The target is a barstar (barnase inhibitor) domain-containing protein from Actinomycetota.

Target sequence: MPKKEPKELIVDLRGRPIDTFDDFYDAITEPCGLPDWFGRNPDALRDTLQVGGISEIVDSYDRIVFHIDRRGVFSKNNVDTRAFRAAFAGRQSQLIVHRAE

Starting nanobody sequence: DVQLVESGGGLVQPGGSLRLSCAASGFTLSSYITGWFRQAPGKEREFIGAITSGGGVPFYAISEKGRFTISRDNSKNTLYLQMNSLRPEDTAVYYCAKFGSGLYFPPRSVDYWGQGTLVTVSS

Predicted starting complex, target first:
């Protein structure tokens, strides 16, 4: 039997005006089935993607792959962006930041 | 009355392309999540992907190397599925779907289904 492929949800944010972390959280709410009380911060994101029990949709997949343009906050490398990216460190779920063009 | 009418299905050779259309009436596409499912003979209905309300962010459950693209034309209240590099295993009835406002996993999130359009990929 061939090896089973991981079940992925792919959320494609390229071409969207995602310039702030709030823009990111707004954009992923429906694809990821995030509840109204979702904390909208890196810790809440990490808990949703890693621990589970937050979103039935996210929990039904092996991983979530986000594609986003390098713009706004996502083009910077500071304390806030490093904290945000750390939500994906060592995890199966991925944030893929594409070069501008 | 909510209606979803799929069109564009047919017979296509392997490697070919096909664009399916879903004309919506009775609701505004941009106010709800809408998307595509398919059902091959003898298999369960499979979620392909959808596009969000408002800004129209597409998301996909099928990991088949980006061969399928979902888009929306709000002026025509029409949802599209562009299928490229078609393979025999893509043979199925393709369904357009309107999602409800719940946070449950598809298909439990679907309020209304279209009638389906048959896509046959065969030499």
């Amino acid at each position: 039997m061939p090896k089973k492929e991981p079940k992925e949800l792919i959320v494609d944010l390229r071409g969207r005006p995602i310039d702030t972390f709030d823009d990111f959280y707004d954009a992923i709410t429906e694809p990821c089935g995030l509840p109204d009380w979702f904390g909208r911060n890196p810790d809440a994101l990490r808990d949703t993607l890693q621990v589970g029990g937050i979103s039935e949709i996210v929990d039904s997949y092996d991983r979530i792959v986000f594609h986003i343009d390098r713009r706004g906050v996502f083009s910077k490398n500071n304390v806030d962006t490093r904290a945000f990216r750390a939500a994906f460190a060592g995890r199966q779920s991925q944030l893929i930041v594409h070069r501008a063009e | 009355d909510v209606q979803l009418v799929e069109s564009g299905g047919g017979l296509v050779q392997p490697g070919g392309s096909l664009r399916l259309s879903c004309a919506a009436s009775g609701f505004t596409l941009s106010s709800y999540i809408t998307g595509w499912f398919r059902q091959a003979p003898g298999k369960e209905r499979e979620f392909i992907g959808a596009i969000t309300s408002g800004g129209g962010v597409p998301f996909y459950a099928i990991s088949e190397k980006g061969r399928f693209t979902i888009s929306r034309d709000n002026s025509k209240n029409t949802l599209y599925l562009q299928m490229n590099s078609l393979r025999p295993e893509d043979t199925a009835v393709y369904y357009c779907a309107k999602f409800g406002s719940g946070l449950y996993f598809p298909p439990r999130s679907v309020d209304y289904w279209g009638q389906g359009t048959l896509v046959t990929v065969s030499s």

All structures and changes in binding described here are computational predictions, unconfirmed by experiment.

## Step 1: S53Y

The first substitution replaces the binder's Ser53, in CDR2, which hydrogen-bonds to target Glu30 through both backbone and side chain. The variant underperforms the starting design in silico and is dropped. No reliable binding mode emerges, probably because tyrosine cannot put its hydroxyl where the short serine does.

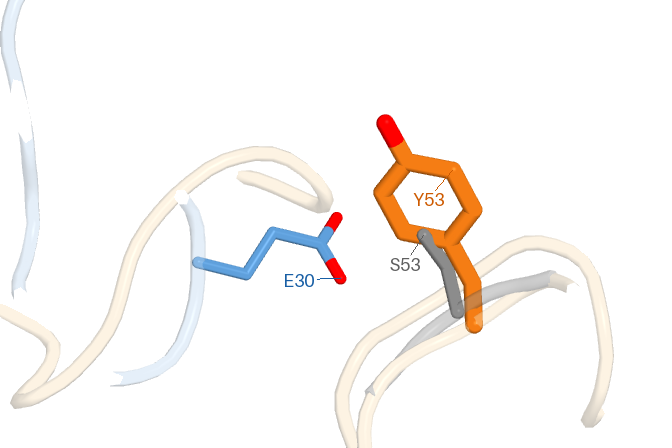
S53Y near target Glu30, overlaid on the earlier pose, with the old side chain gray, the new one orange and the target blue. These views use one predicted model apiece and draw its polar contacts as dashes; the text follows the consensus of the predictions, so the two can differ.

## Step 2: Y104M

Tyr104 in the binder's CDR3, which only grazes target Ile57, becomes methionine. Predicted binding is about the same, so the starting sequence remains the working design. Met104 finds no lasting partner, although neighboring Phe105 gains contact with target Pro35. Position 104 appears to contribute little.

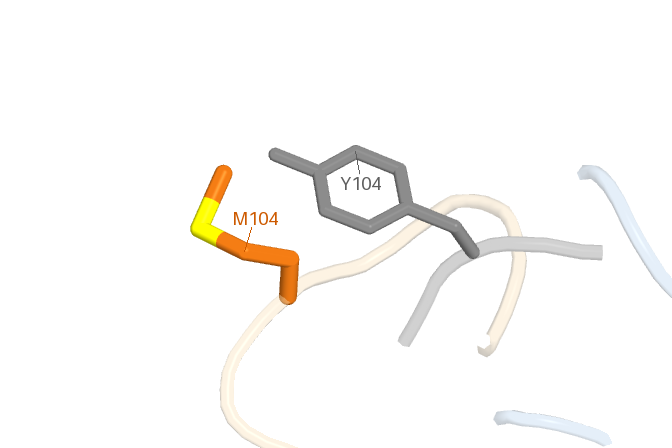
Y104M, with the old binder overlaid on the new pose and no target residue close enough to draw.

## Step 3: F59N/F105L

Two binder rings are replaced together: Phe59 in CDR2, which rests on target Val11 and Pro31, and Phe105 in CDR3, which rests on target Ile57. The pair underperforms heavily in silico and is discarded. The binder can no longer be placed with confidence. Lost hydrophobic packing is a likely cause, but the two effects cannot be separated.

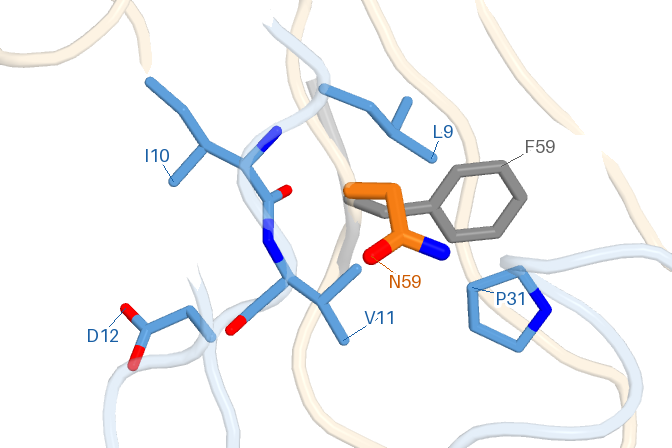
F59N on the earlier pose, near target Leu9, Val11 and Pro31.

## Step 4: P58L

Leucine replaces the binder's Pro58, a CDR2 residue whose backbone hydrogen-bonds to that of target Asp12. In silico, this underperforms by a wide margin, and proline stays. The modelled complex is uncertain; a bulky hydrophobic side chain may be hard to accommodate where two backbones run so close.

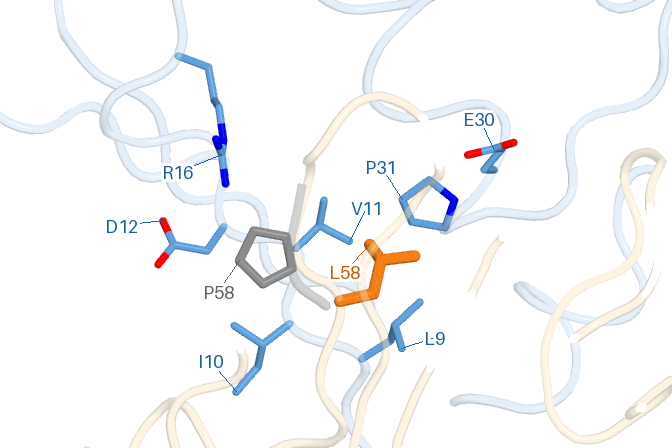
P58L on the earlier pose, near target Val11, Asp12 and Arg16.

## Step 5: I33K

The binder's Ile33, in CDR1, lies against target Glu30 and is changed to lysine. The variant strongly underperforms in silico and is set aside. Despite the opposite charges, no dependable pose results. Glu30 may be better served by compact nonpolar packing than by a long, flexible cation.

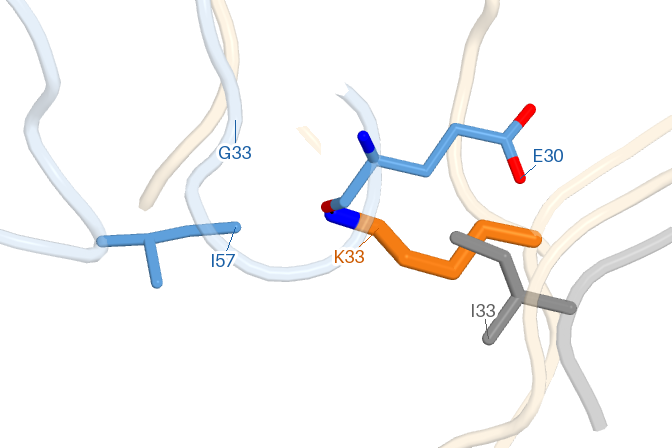
I33K with target Glu30, Gly33 and Ile57.

## Step 6: L103V

This substitution shortens Leu103 in the binder's CDR3, which contacts target Gly33. Valine greatly underperforms leucine in silico and is not kept. Its contacts cannot be assigned reliably, but branching next to the backbone could alter the loop's shape.

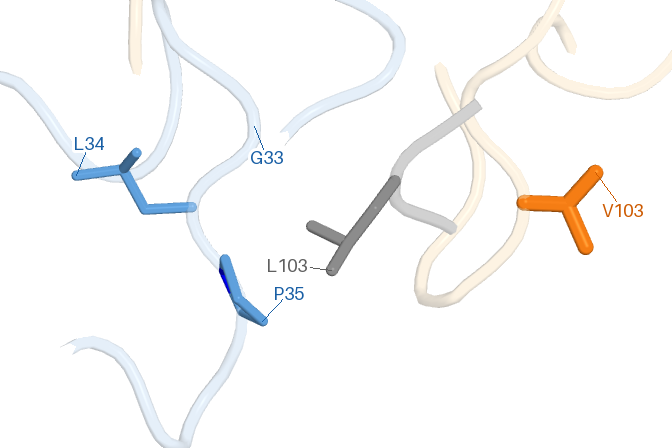
L103V on the earlier pose, near target Gly33, Leu34 and Pro35.

## Step 7: F105W

The binder's Phe105, resting on target Ile57, is enlarged to tryptophan. The result underperforms markedly in silico, leaving the working design unchanged. No convincing complex is predicted, perhaps because the double ring is too large for this spot.

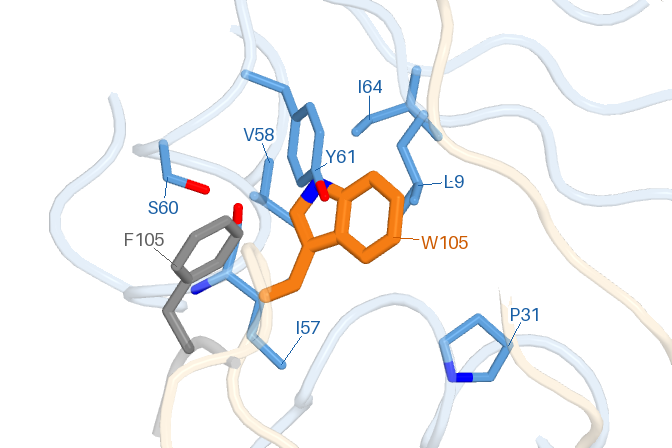
F105W on the earlier pose, near target Pro31, Ile57 and Tyr61.

## Step 8: T52I/P58Y

Both substitutions fall in the binder's CDR2, where Thr52 sits against target Glu30 and Pro31, and Pro58 pairs with the backbone of target Asp12. Together they underperform severely in silico, and neither is retained. The binding mode is unresolved. Both side chains grow, so crowding at either site is plausible.

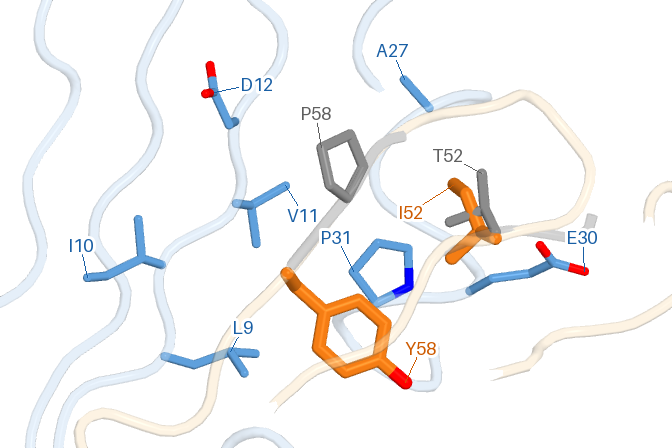
T52I/P58Y on the earlier pose, near target Asp12, Glu30 and Pro31.

## Step 9: P58T

The binder's Pro58, with its backbone bond to target Asp12, now becomes threonine. This variant outperforms the working design in silico and takes its place. Thr58 keeps the bond, while binder Val57 loses contact with target Arg16, so the contacts do not explain the gain. Threonine is small, polar and comfortable in extended strands, which may suit this backbone pairing.

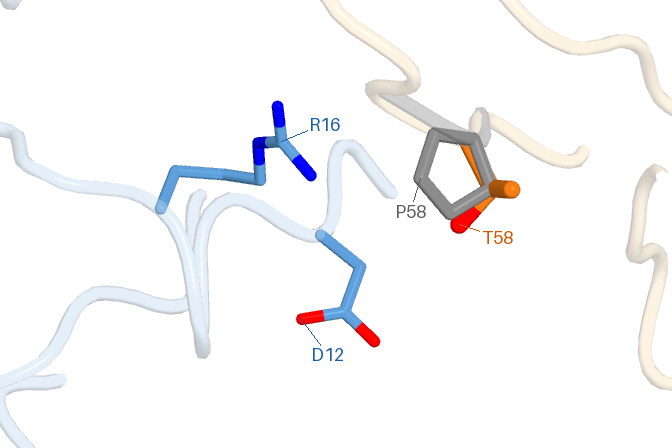
P58T with target Asp12 and Arg16.

## Step 10: T58A/R108M

Alanine replaces the binder's new Thr58, bonded to target Asp12, and methionine replaces Arg108, a CDR3 residue with no stable target contact. The combination underperforms sharply in silico and is dropped. Ala58 preserves the backbone bond and Met108 finds no steady partner, but the binder shifts, bringing its Pro107 against target Ile57. Either substitution could be responsible; the backbone bond alone seems insufficient to hold the pose.

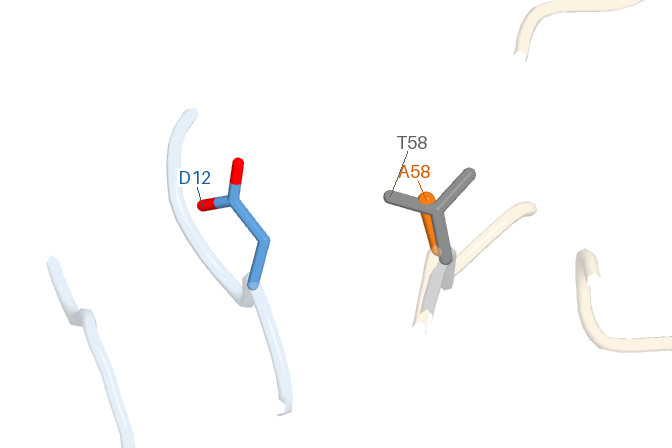
T58A with target Asp12.

## Step 11: V57T/T58I

In the binder's CDR2, Val57, which touches target Leu13, becomes threonine, while Thr58, paired with target Asp12, becomes isoleucine. In silico the variant underperforms by far, so both changes are discarded. It has no trustworthy pose. A hydroxyl beside target Leu13, extra hydrophobic bulk at binder position 58, or both may be the cause.

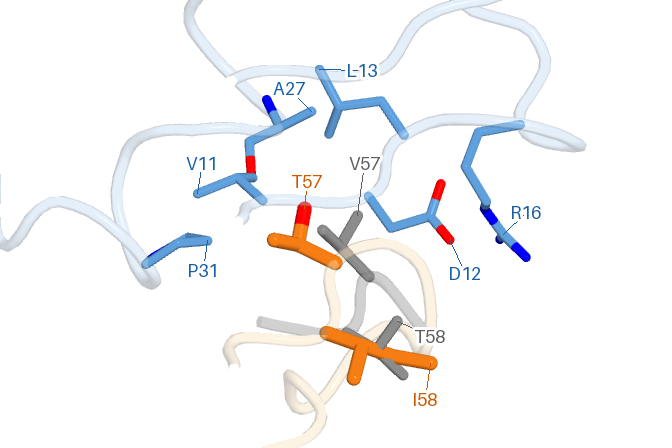
V57T/T58I on the earlier pose, near target Asp12, Leu13 and Arg16.

## Step 12: G55L/L103K

Gly55 in the binder's CDR2 hydrogen-bonds through its backbone to target Arg16 and becomes leucine. Binder Leu103, now just brushing target Gly33, Leu34 and Ile57, becomes lysine. The pair greatly outperforms the working design in silico and is carried forward with P58T.

Leu55 keeps the hydrogen bond and adds packing against target Pro17. Lys103 makes no persistent contact, while binder Phe105 gains one with target Glu56. The new nonpolar contact at position 55 is an appealing explanation, although neither substitution is tested alone.

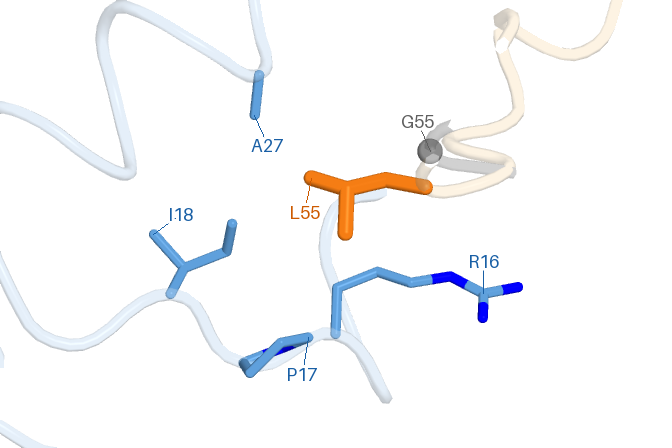
G55L with target Arg16, Pro17, Ile18 and Ala27.

## Step 13: I33N

The binder's Ile33, still lying against target Glu30, is changed to asparagine. This underperforms heavily in silico, and isoleucine stays. Asn33 hardly reaches Glu30, and the loss spreads: binder Thr52 stops packing against that glutamate, and binder Ser53 loses both hydrogen bonds to it. Together with I33K, this suggests that isoleucine supports the whole arrangement around Glu30.

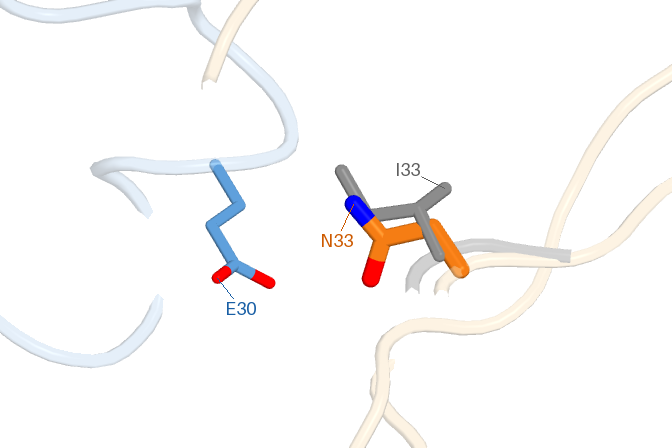
I33N with target Glu30.

## Step 14: T52S

Serine removes one methyl group from the binder's Thr52, which contacts target Glu30 and Pro31. The variant outperforms in silico and becomes the working design. Ser52 retains only the Glu30 contact, but binder Leu55 now reaches target Ala27 and binder Val57 reaches target Pro31. The smaller residue may let CDR2 settle closer.

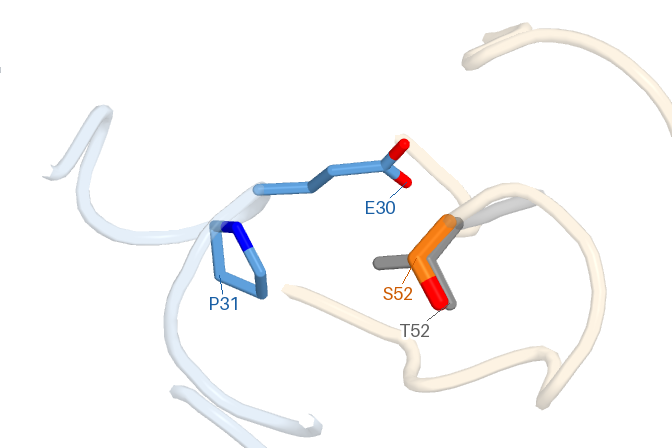
T52S with target Glu30 and Pro31.

## Step 15: Y104L/F105Y

The binder's Tyr104 and Phe105, neither now in steady contact with the target, become leucine and tyrosine. The variant performs on a par with the working design in silico and is not adopted. Leu104 skims target Gly33 and Ile57, and Tyr105 rests on that same isoleucine. These added contacts apparently bring little net benefit.

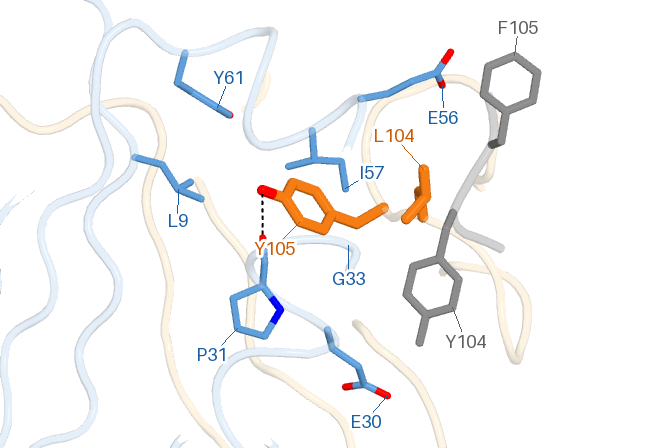
Y104L/F105Y near target Gly33, Glu56 and Ile57, with the old binder overlaid on the new pose.

## Step 16: F59Y

This substitution adds a hydroxyl to the binder's Phe59, whose ring covers target Leu9, Val11 and Pro31. Tyrosine underperforms phenylalanine in silico and is not kept. It touches the same three residues, so the cost may come from placing a polar group in a hydrophobic patch.

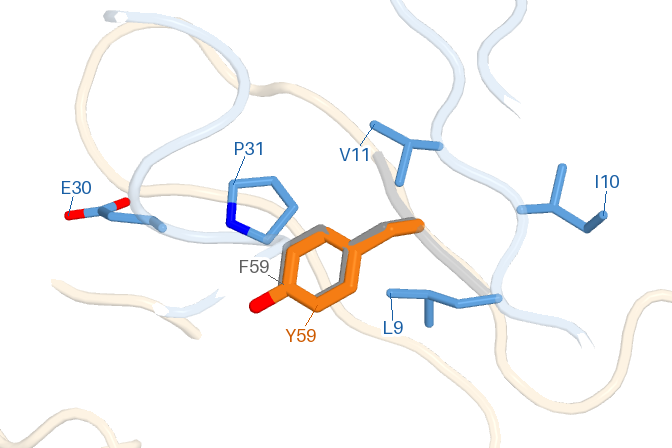
F59Y with target Leu9, Val11 and Pro31.

## Step 17: S101R

Ser101 in the binder's CDR3, which has no consistent target contact, becomes arginine. Predicted binding is essentially unchanged, and serine is retained. Arg101 also stays clear of the target, which probably explains why its size and charge matter so little.

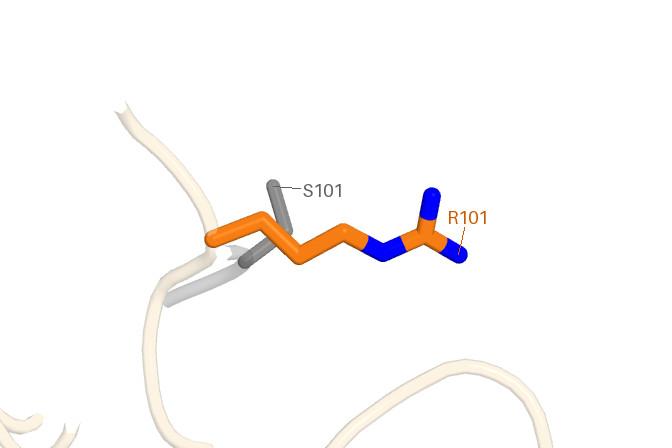
S101R, with no target residue close enough to draw.

## The final design

The best design combines T52S/G55L/P58T/L103K. It far outperforms the starting nanobody in silico, and its interface is predicted with confidence.

Final sequence: DVQLVESGGGLVQPGGSLRLSCAASGFTLSSYITGWFRQAPGKEREFIGAISSGLGVTFYAISEKGRFTISRDNSKNTLYLQMNSLRPEDTAVYYCAKFGSGKYFPPRSVDYWGQGTLVTVSS

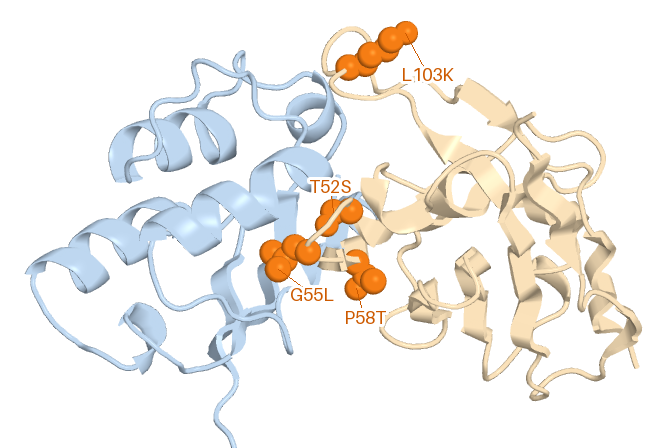
The final complex, with the target pale blue, the binder pale orange and the substituted side chains as orange spheres.

## What this target wants

The predictions favor an interface carried mainly by CDR2 and its neighbors. Binder Thr58 and Tyr60 pair backbones with target Asp12 and Ile10, and small, polar threonine is the best residue tried at position 58. Around target Glu30, they favor nonpolar isoleucine at binder position 33, a small serine at 52 and a hydrogen-bonding serine at 53.

Hydrophobic binder side chains cover the adjoining surface: Leu55 meets target Arg16, Pro17 and Ala27; Val57 meets target Leu13, Ala27 and Pro31; and Phe59 meets target Leu9, Val11 and Pro31. In the final model, binder Lys65 also forms a salt bridge with target Glu8, while binder Arg108 hydrogen-bonds to the backbone of target Pro31 and rests on target Ile57.

Binder positions 101 and 104 appear tolerant, and lysine is accommodated at 103 alongside Leu55. The predictions argue against polar residues at 33 or 59, bulky ones at 53 or 58, valine at 103 and tryptophan at 105.